# Substitutions in a minibinder against holo-[acyl-carrier-protein] synthase

The target is bacterial holo-[acyl-carrier-protein] synthase, which attaches a phosphopantetheine arm to acyl carrier protein.

Target sequence: MIAGIGIDIVDIARIEALLNRYGMRFLRRILSAEEISFCAGRHDAASCVAGRFAVKEAAFKALSMGRSSGIAFKDIVVDAAGGAPRLTLAGRALARASGLGVSRSLVSISHDHGCAVAIVILETA

The site lies mainly on β-strands, where the target's I2, I5, I7, L106, V117, I119 and I121 form a hydrophobic surface, with polar residues such as S108, S110, D112 and H113 alongside. The 64-residue binder meets it chiefly through helices 1 and 3.

Starting binder: NRRYRRILKKFLRRVLDLIQENFGGDDDGDDDDEMLNAFIAAIRAFLASDGDEEALRRLLRYIR

In silico complex, binder last:
Amino acid sequence: MIAGIGIDIVDIARIEALLNRYGMRFLRRILSAEEISFCAGRHDAASCVAGRFAVKEAAFKALSMGRSSGIAFKDIVVDAAGGAPRLTLAGRALARASGLGVSRSLVSISHDHGCAVAIVILETA
Amino acid sequence: NRRYRRILKKFLRRVLDLIQENFGGDDDGDDDDEMLNAFIAAIRAFLASDGDEEALRRLLRYIR
Repeated sequence: MIAGIGIDIVDIARIEALLNRYGMRFLRRILSAEEISFCAGRHDAASCVAGRFAVKEAAFKALSMGRSSGIAFKDIVVDAAGGAPRLTLAGRALARASGLGVSRSLVSISHDHGCAVAIVILETA
Repeated sequence: NRRYRRILKKFLRRVLDLIQENFGGDDDGDDDDEMLNAFIAAIRAFLASDGDEEALRRLLRYIR
């Protein structure tokens, strides 16, 4: 059964502008150390960051949580070690997912025509 | 935005494939799962309308 669905689309040029203006302050606000390390090793770092940002926004929507809920972007971590992206949740995001009975998540990221687009689908057992 | 509509059409076709692969069924839904079925229907309506903005707004409402 599906507990929540979220989609988000992010202009990569917007991410590039934020990186140019704020650098590591921007990255540390939205990404875990693991996510920063992963994206820094890629030739398309801004695209990588935009994808993670889109996933985190999609996850907020799927959890039915607004930013005023006190959720940190770093409470939603994108793990791509196995190739396909997966979510690791912490803090208030994990508490919310547990309250919804979430047992599994489906994440998909695509990059197309200067944008990153992501979907997060949350499943209950 | 016409660029966003094009990107969403391509992505949502892929999303339908992902739903089929992960949840099964000919119509990509379980009879018990009203949210998933409504989401699939909204995607199909958006694609059939060639990305009409009203269909897009309706799609976002089904996610909530």

All structures and binding effects described here are computed, not measured. Substitutions always refer to the binder, and each mutant is built on and compared with the running best, initially the starting design.

Mutant 1. F39Y adds a hydroxyl to a helix 3 ring that packs against the target's I5, I7 and I119. Predicted affinity is lower, and the starting design stays. The tyrosine keeps target I5 and I119 but loses I7, and the binder's M35 comes away from I5. A polar tip probably fits poorly among these isoleucines.

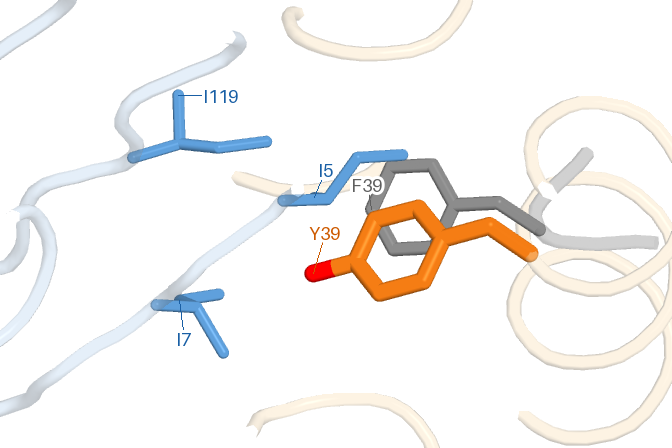
F39Y beside target I5, I7 and I119, with the old side chain gray, the new one orange and the target's residues blue. In every panel, a dashed line is a polar contact in that particular model; only those that persist from model to model count as bonds in the text.

Mutant 2. I7D/F39Y pairs that tyrosine with a change in helix 1, where the binder's I7 rests on the target's D112, H113, C115 and V117. The pair is predicted to weaken binding greatly. No reliable bound arrangement emerges. An aspartate near target D112 may add charge repulsion to the cost of the tyrosine.

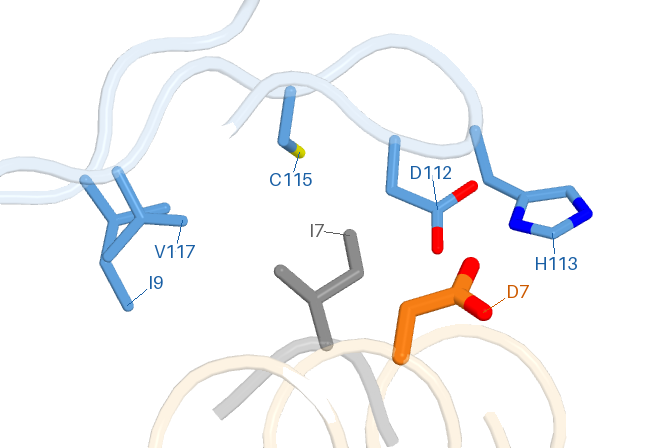
I7D with target I9, D112, H113, C115 and V117.

Mutant 3. L18K replaces a helix 1 leucine that only grazes the target's L106 and S108. Here predicted affinity is lower. The lysine lies against target S108, but the binder's N22 loses its contact with L106. A charge may be unwelcome at this edge of the hydrophobic surface.

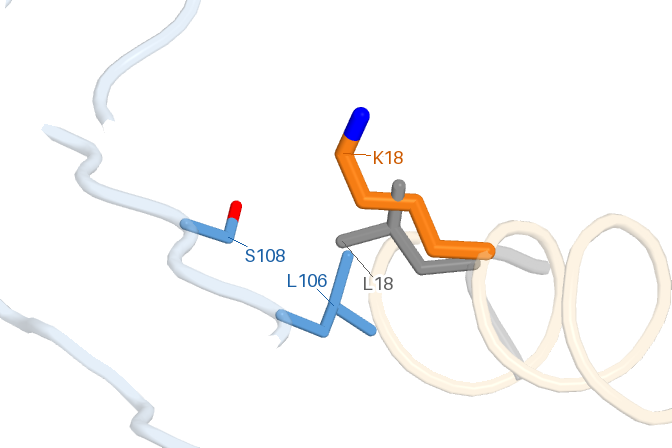
L18K near target L106 and S108.

Mutant 4. F11I/L36M alters the binder's F11, which covers the target's S108, S110, V117, A118 and I119, and its L36, which touches target I2. Predicted affinity is far lower, and the binder cannot be placed with confidence. Losing the broad ring is a plausible cause, though the two substitutions are not separated.

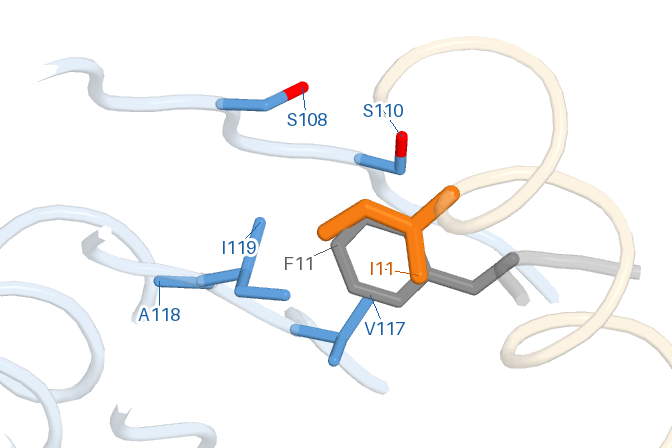
F11I with target S108, S110, V117, A118 and I119.

Mutant 5. R6T/R14Q removes two helix 1 arginines, the first lying against the target's H113 and the second hydrogen-bonding to its S110. Predicted affinity is essentially unchanged, and the starting design remains the running best. Both replacements make only faint contact, so the original interactions seem to contribute little.

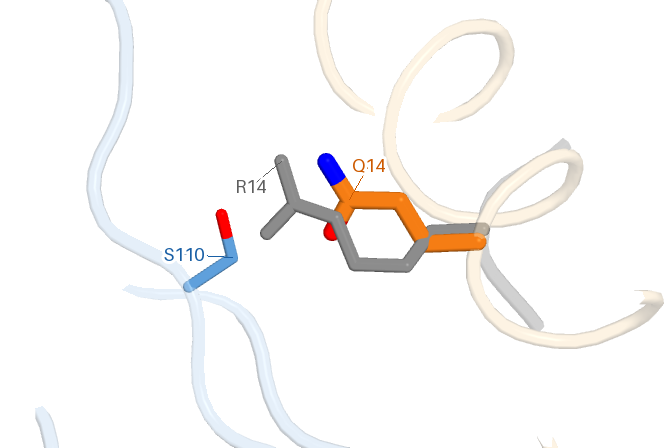
R14Q next to target S110.

Mutant 6. F11S/V15Y changes the binder's F11, over the strand around target V117, and its V15, which contacts target I119 one helical turn along. This is predicted to weaken binding severely, with no dependable model of the complex. Serine likely leaves a gap that a ring at the next turn cannot fill, and the tyrosine may itself crowd the interface.

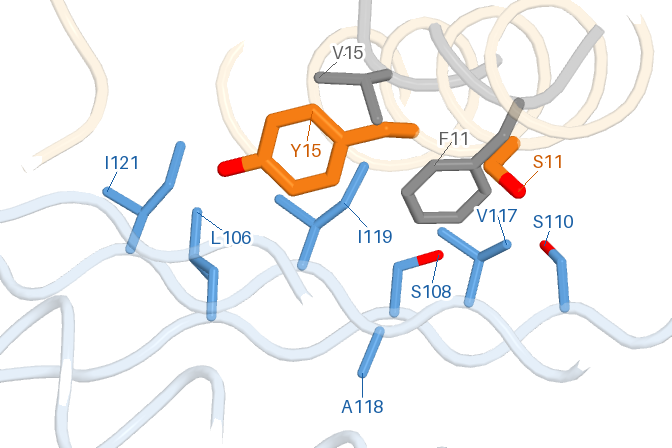
F11S/V15Y over the target strands bearing L106, S110, V117, I119 and I121.

Mutant 7. L8F/F39L enlarges the binder's L8, which brushes target I7, and shrinks F39, which sits on target I5, I7 and I119. The result is a much lower predicted affinity. The binder's position becomes uncertain. The total composition is the same, so the placement of the bulk presumably matters, whether at one position or both.

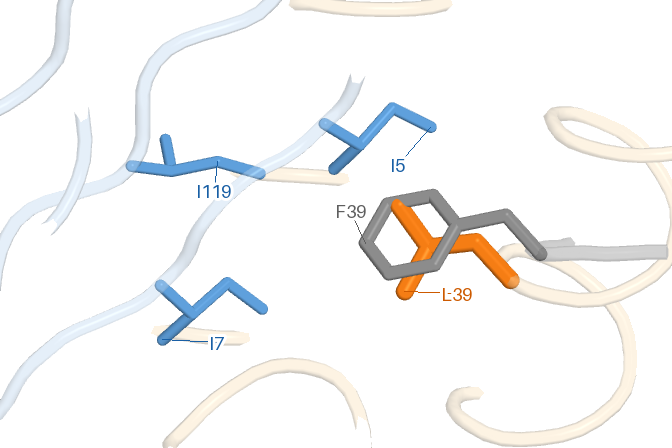
F39L with target I5, I7 and I119.

Mutant 8. K10R exchanges a helix 1 lysine that scarcely reaches the target's D112. Predicted affinity is higher, and this mutant becomes the running best. The arginine forms a salt bridge with target D112 and a hydrogen bond to H113, while the binder's R6 gives up its packing on H113. The guanidinium group, with its longer reach and several donors, probably serves both partners in a way lysine cannot.

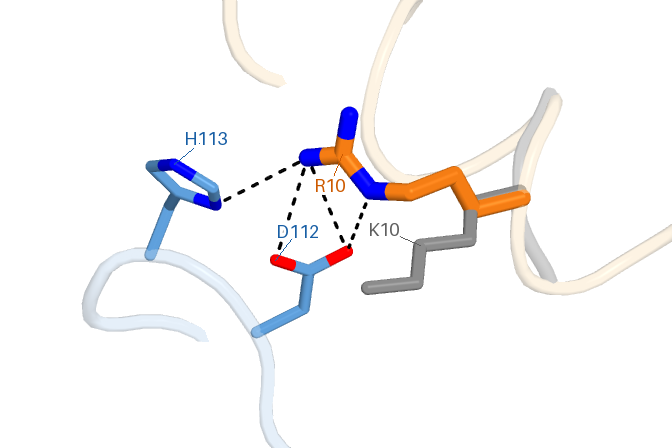
K10R beside target D112 and H113.

Mutant 9. F23L/G25A changes the binder's F23, a helix 1 residue lying on the target's I2, L106, I121 and E123, and a loop glycine with no lasting target contact. Predicted affinity holds about level, so the substitutions are not kept. Leucine retains target I121 and E123, which appears to be enough, and the alanine stays clear of the target.

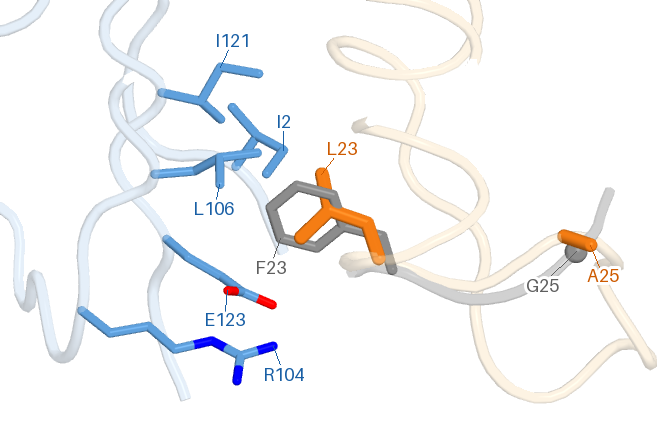
F23L/G25A with target I2, R104, L106, I121 and E123.

Mutant 10. F11E puts an acid in place of the ring now covering the target's S110, V117, A118 and I119. It is predicted to weaken binding sharply, leaving no trustworthy pose. This single substitution shows the weight of position 11, likely because it both removes packing and brings a charge against nonpolar side chains.

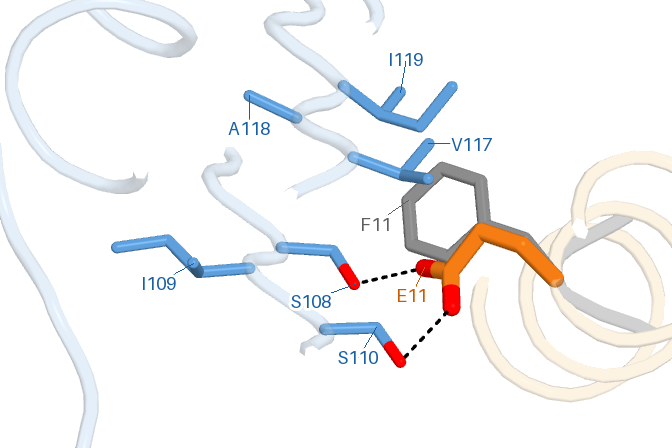
F11E against the target segments S108 to S110 and V117 to I119.

Mutant 11. I19V/F23L trims the binder's I19, in marginal contact with target I121, along with F23, which spans target I2, L106, I121 and E123. Predicted affinity is lower. Valine still grazes I121, leucine loses only I2, and the binder's N22 gains a backbone hydrogen bond with target R104. These contacts do not explain the drop, but comparison with mutant 9 points toward I19V, perhaps through poorer packing within the binder.

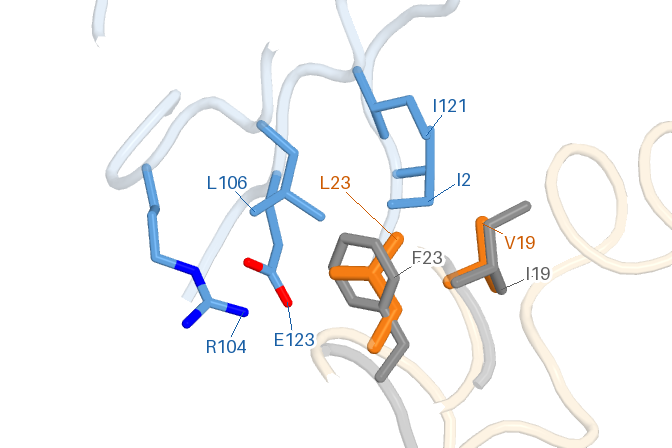
I19V/F23L near target I2, L106, I121 and E123.

Mutant 12. F11L keeps a hydrophobic side chain over the target's S110, V117, A118 and I119. Predicted affinity is much lower, and no convincing complex forms. Hydrophobicity alone seems insufficient: every replacement tried here lacks the size and flat face of phenylalanine.

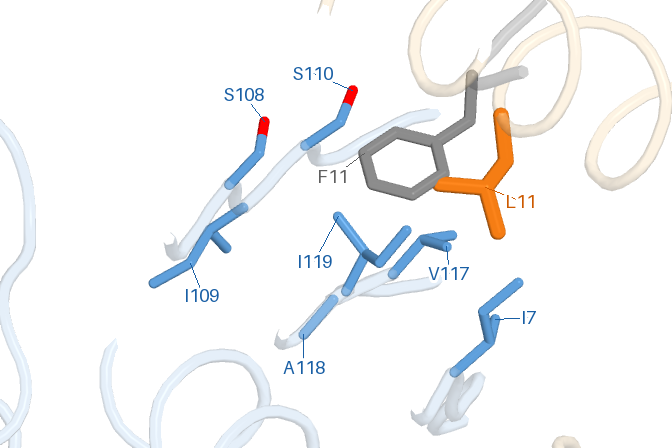
F11L with nearby target residues, including S110, V117, A118 and I119.

Mutant 13. L18E/N22D introduces acids at two helix 1 positions that both touch target L106 in the running best. Together they are predicted to weaken binding substantially. The glutamate hydrogen-bonds to target S108 and the aspartate stays on L106, but the binder's F23 loses L106 and I121. As with L18K, charge here seems to unsettle neighboring packing, which one hydrogen bond does not repay.

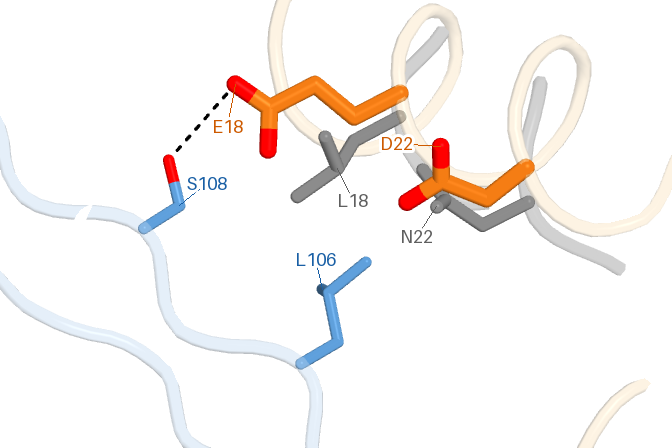
L18E/N22D beside target L106 and S108.

Mutant 14. I7V/R61P shortens the binder's I7, currently against target D112, H113 and C115, and replaces a helix 4 arginine that has no stable target contact. The combination is predicted to strengthen binding and becomes the running best. Valine touches target D112, C115 and V117, the binder's R3 and R6 settle against H113, and the proline makes a backbone hydrogen bond with target K61. The smaller valine may reseat helix 1, or proline may reshape the binder's tail; neither is tested alone.

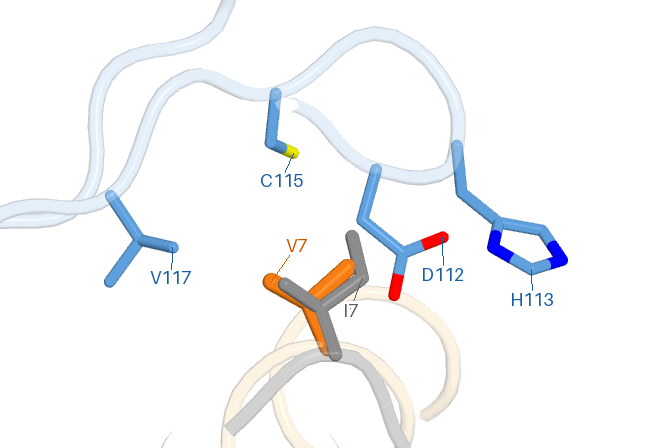
I7V with target D112, H113, C115 and V117.

Mutant 15. V7I/R14E restores isoleucine where valine touches the target's D112, C115 and V117, and reverses the charge of an arginine hydrogen-bonded to its S108 and S110. Predicted affinity barely moves, and the running best stands. Isoleucine adds contact with target H113, while glutamate only skims S110. Unless the effects cancel, position 7 accepts either branched residue and R14 again looks dispensable.

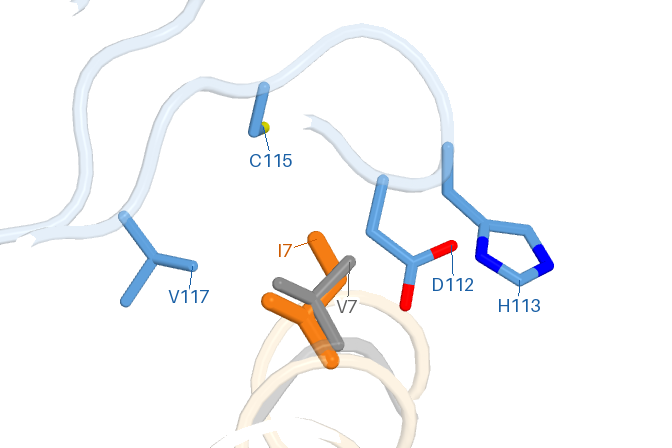
V7I with target D112, H113, C115 and V117.

Mutant 16. F23D swaps the ring on the target's I2, L106, I121 and E123 for a short acid. Predicted affinity is far lower. The aspartate holds no consistent contact, probably because it offers little nonpolar surface and is repelled by target E123.

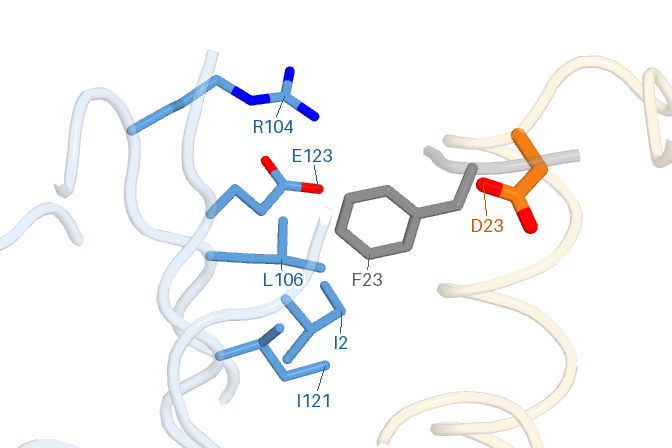
F23D and target I2, R104, L106, I121 and E123.

Mutant 17. F23R/Y62P puts a positive charge at that same position and replaces the binder's Y62, which packs on target I5 and shares a backbone hydrogen bond with target I7. The pair is predicted to weaken binding greatly. Neither new residue stays in touch with the target, and the binder's L18 and N22 lose L106. Arginine may suit the hydrophobic patch poorly, and proline lacks both a ring as broad as tyrosine's and a backbone NH, so either could be responsible.

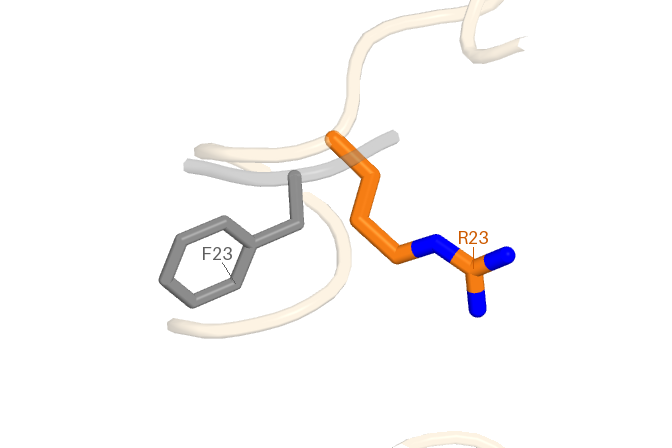
F23R, with the earlier binder laid onto the new pose and no target residue near enough to draw.

Mutant 18. F23L now appears alone, replacing the ring that contacts target I2, L106, I121 and E123. Predicted affinity is about the same, and phenylalanine stays. Leucine keeps all of these contacts but I2. Unlike position 11, this position seems to need a sizable nonpolar group without requiring a ring.

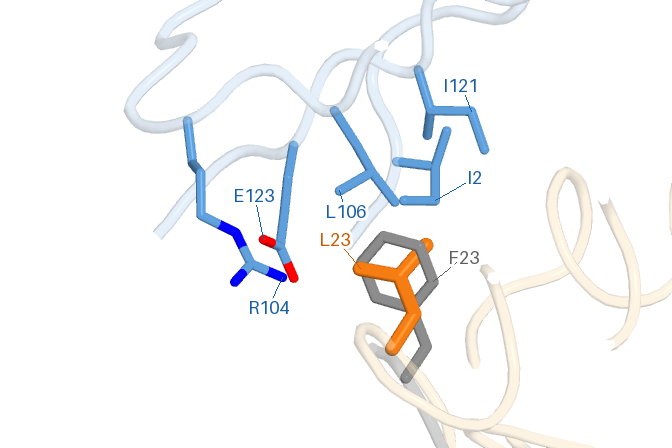
F23L with target I2, R104, L106, I121 and E123.

Mutant 19. Y4R/M35L changes the binder's Y4, which lies on the target's I9 and C115, and its M35, which runs along target A3, G4 and I5. Predicted affinity is higher, making this the running best. Arginine keeps I9, and leucine packs on target I2, G4 and I5. The binder's R64 also gains a backbone hydrogen bond with target I7 and packing against F60. A snugger leucine or a better seated tail could explain the gain, which cannot be assigned to either substitution.

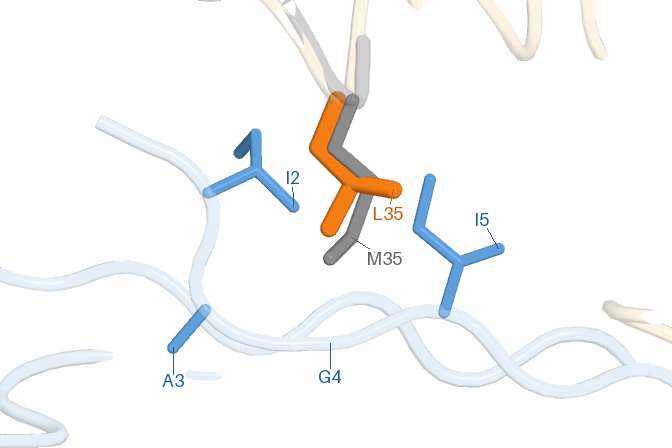
M35L with target I2, A3, G4 and I5.

Mutant 19 is the best design overall. It carries Y4R/I7V/K10R/M35L/R61P, with a confidently modelled interface and a predicted affinity far higher than that of the starting design.

Final binder: NRRRRRVLKRFLRRVLDLIQENFGGDDDGDDDDELLNAFIAAIRAFLASDGDEEALRRLLPYIR

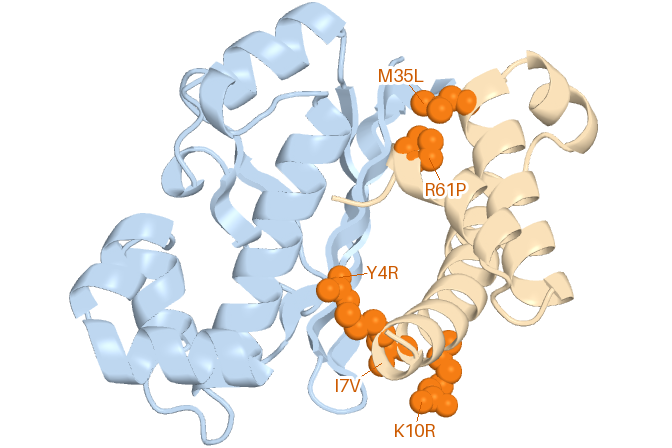
The final complex, with the target pale blue, the binder pale orange and the side chains that differ from the start as orange spheres.

The predictions favor a binder that covers this target's hydrophobic strands with well-fitted nonpolar side chains. Binder position 11 prefers phenylalanine over target V117 to I119, and position 39 prefers it among target I5, I7 and I119. Position 23 takes phenylalanine or leucine near target I121, and position 7 takes valine or isoleucine near target C115 and V117. At the polar rim, arginine at position 10, pairing with target D112 and H113, is the only substitution with a predicted gain of its own, whereas R6 and R14 appear replaceable.

R4, L35 and P61 are favored as members of pairs. In the final model the binder's tail also forms backbone hydrogen bonds with target I7, and its R64 makes a salt bridge with target E57, although close to the like-charged R67. The predictions argue against a smaller side chain at position 11, a hydroxyl at 39, and charge at 11, 18 or 23. With less certainty, they also disfavor acids at 7 or 22, valine at 19 and proline at 62.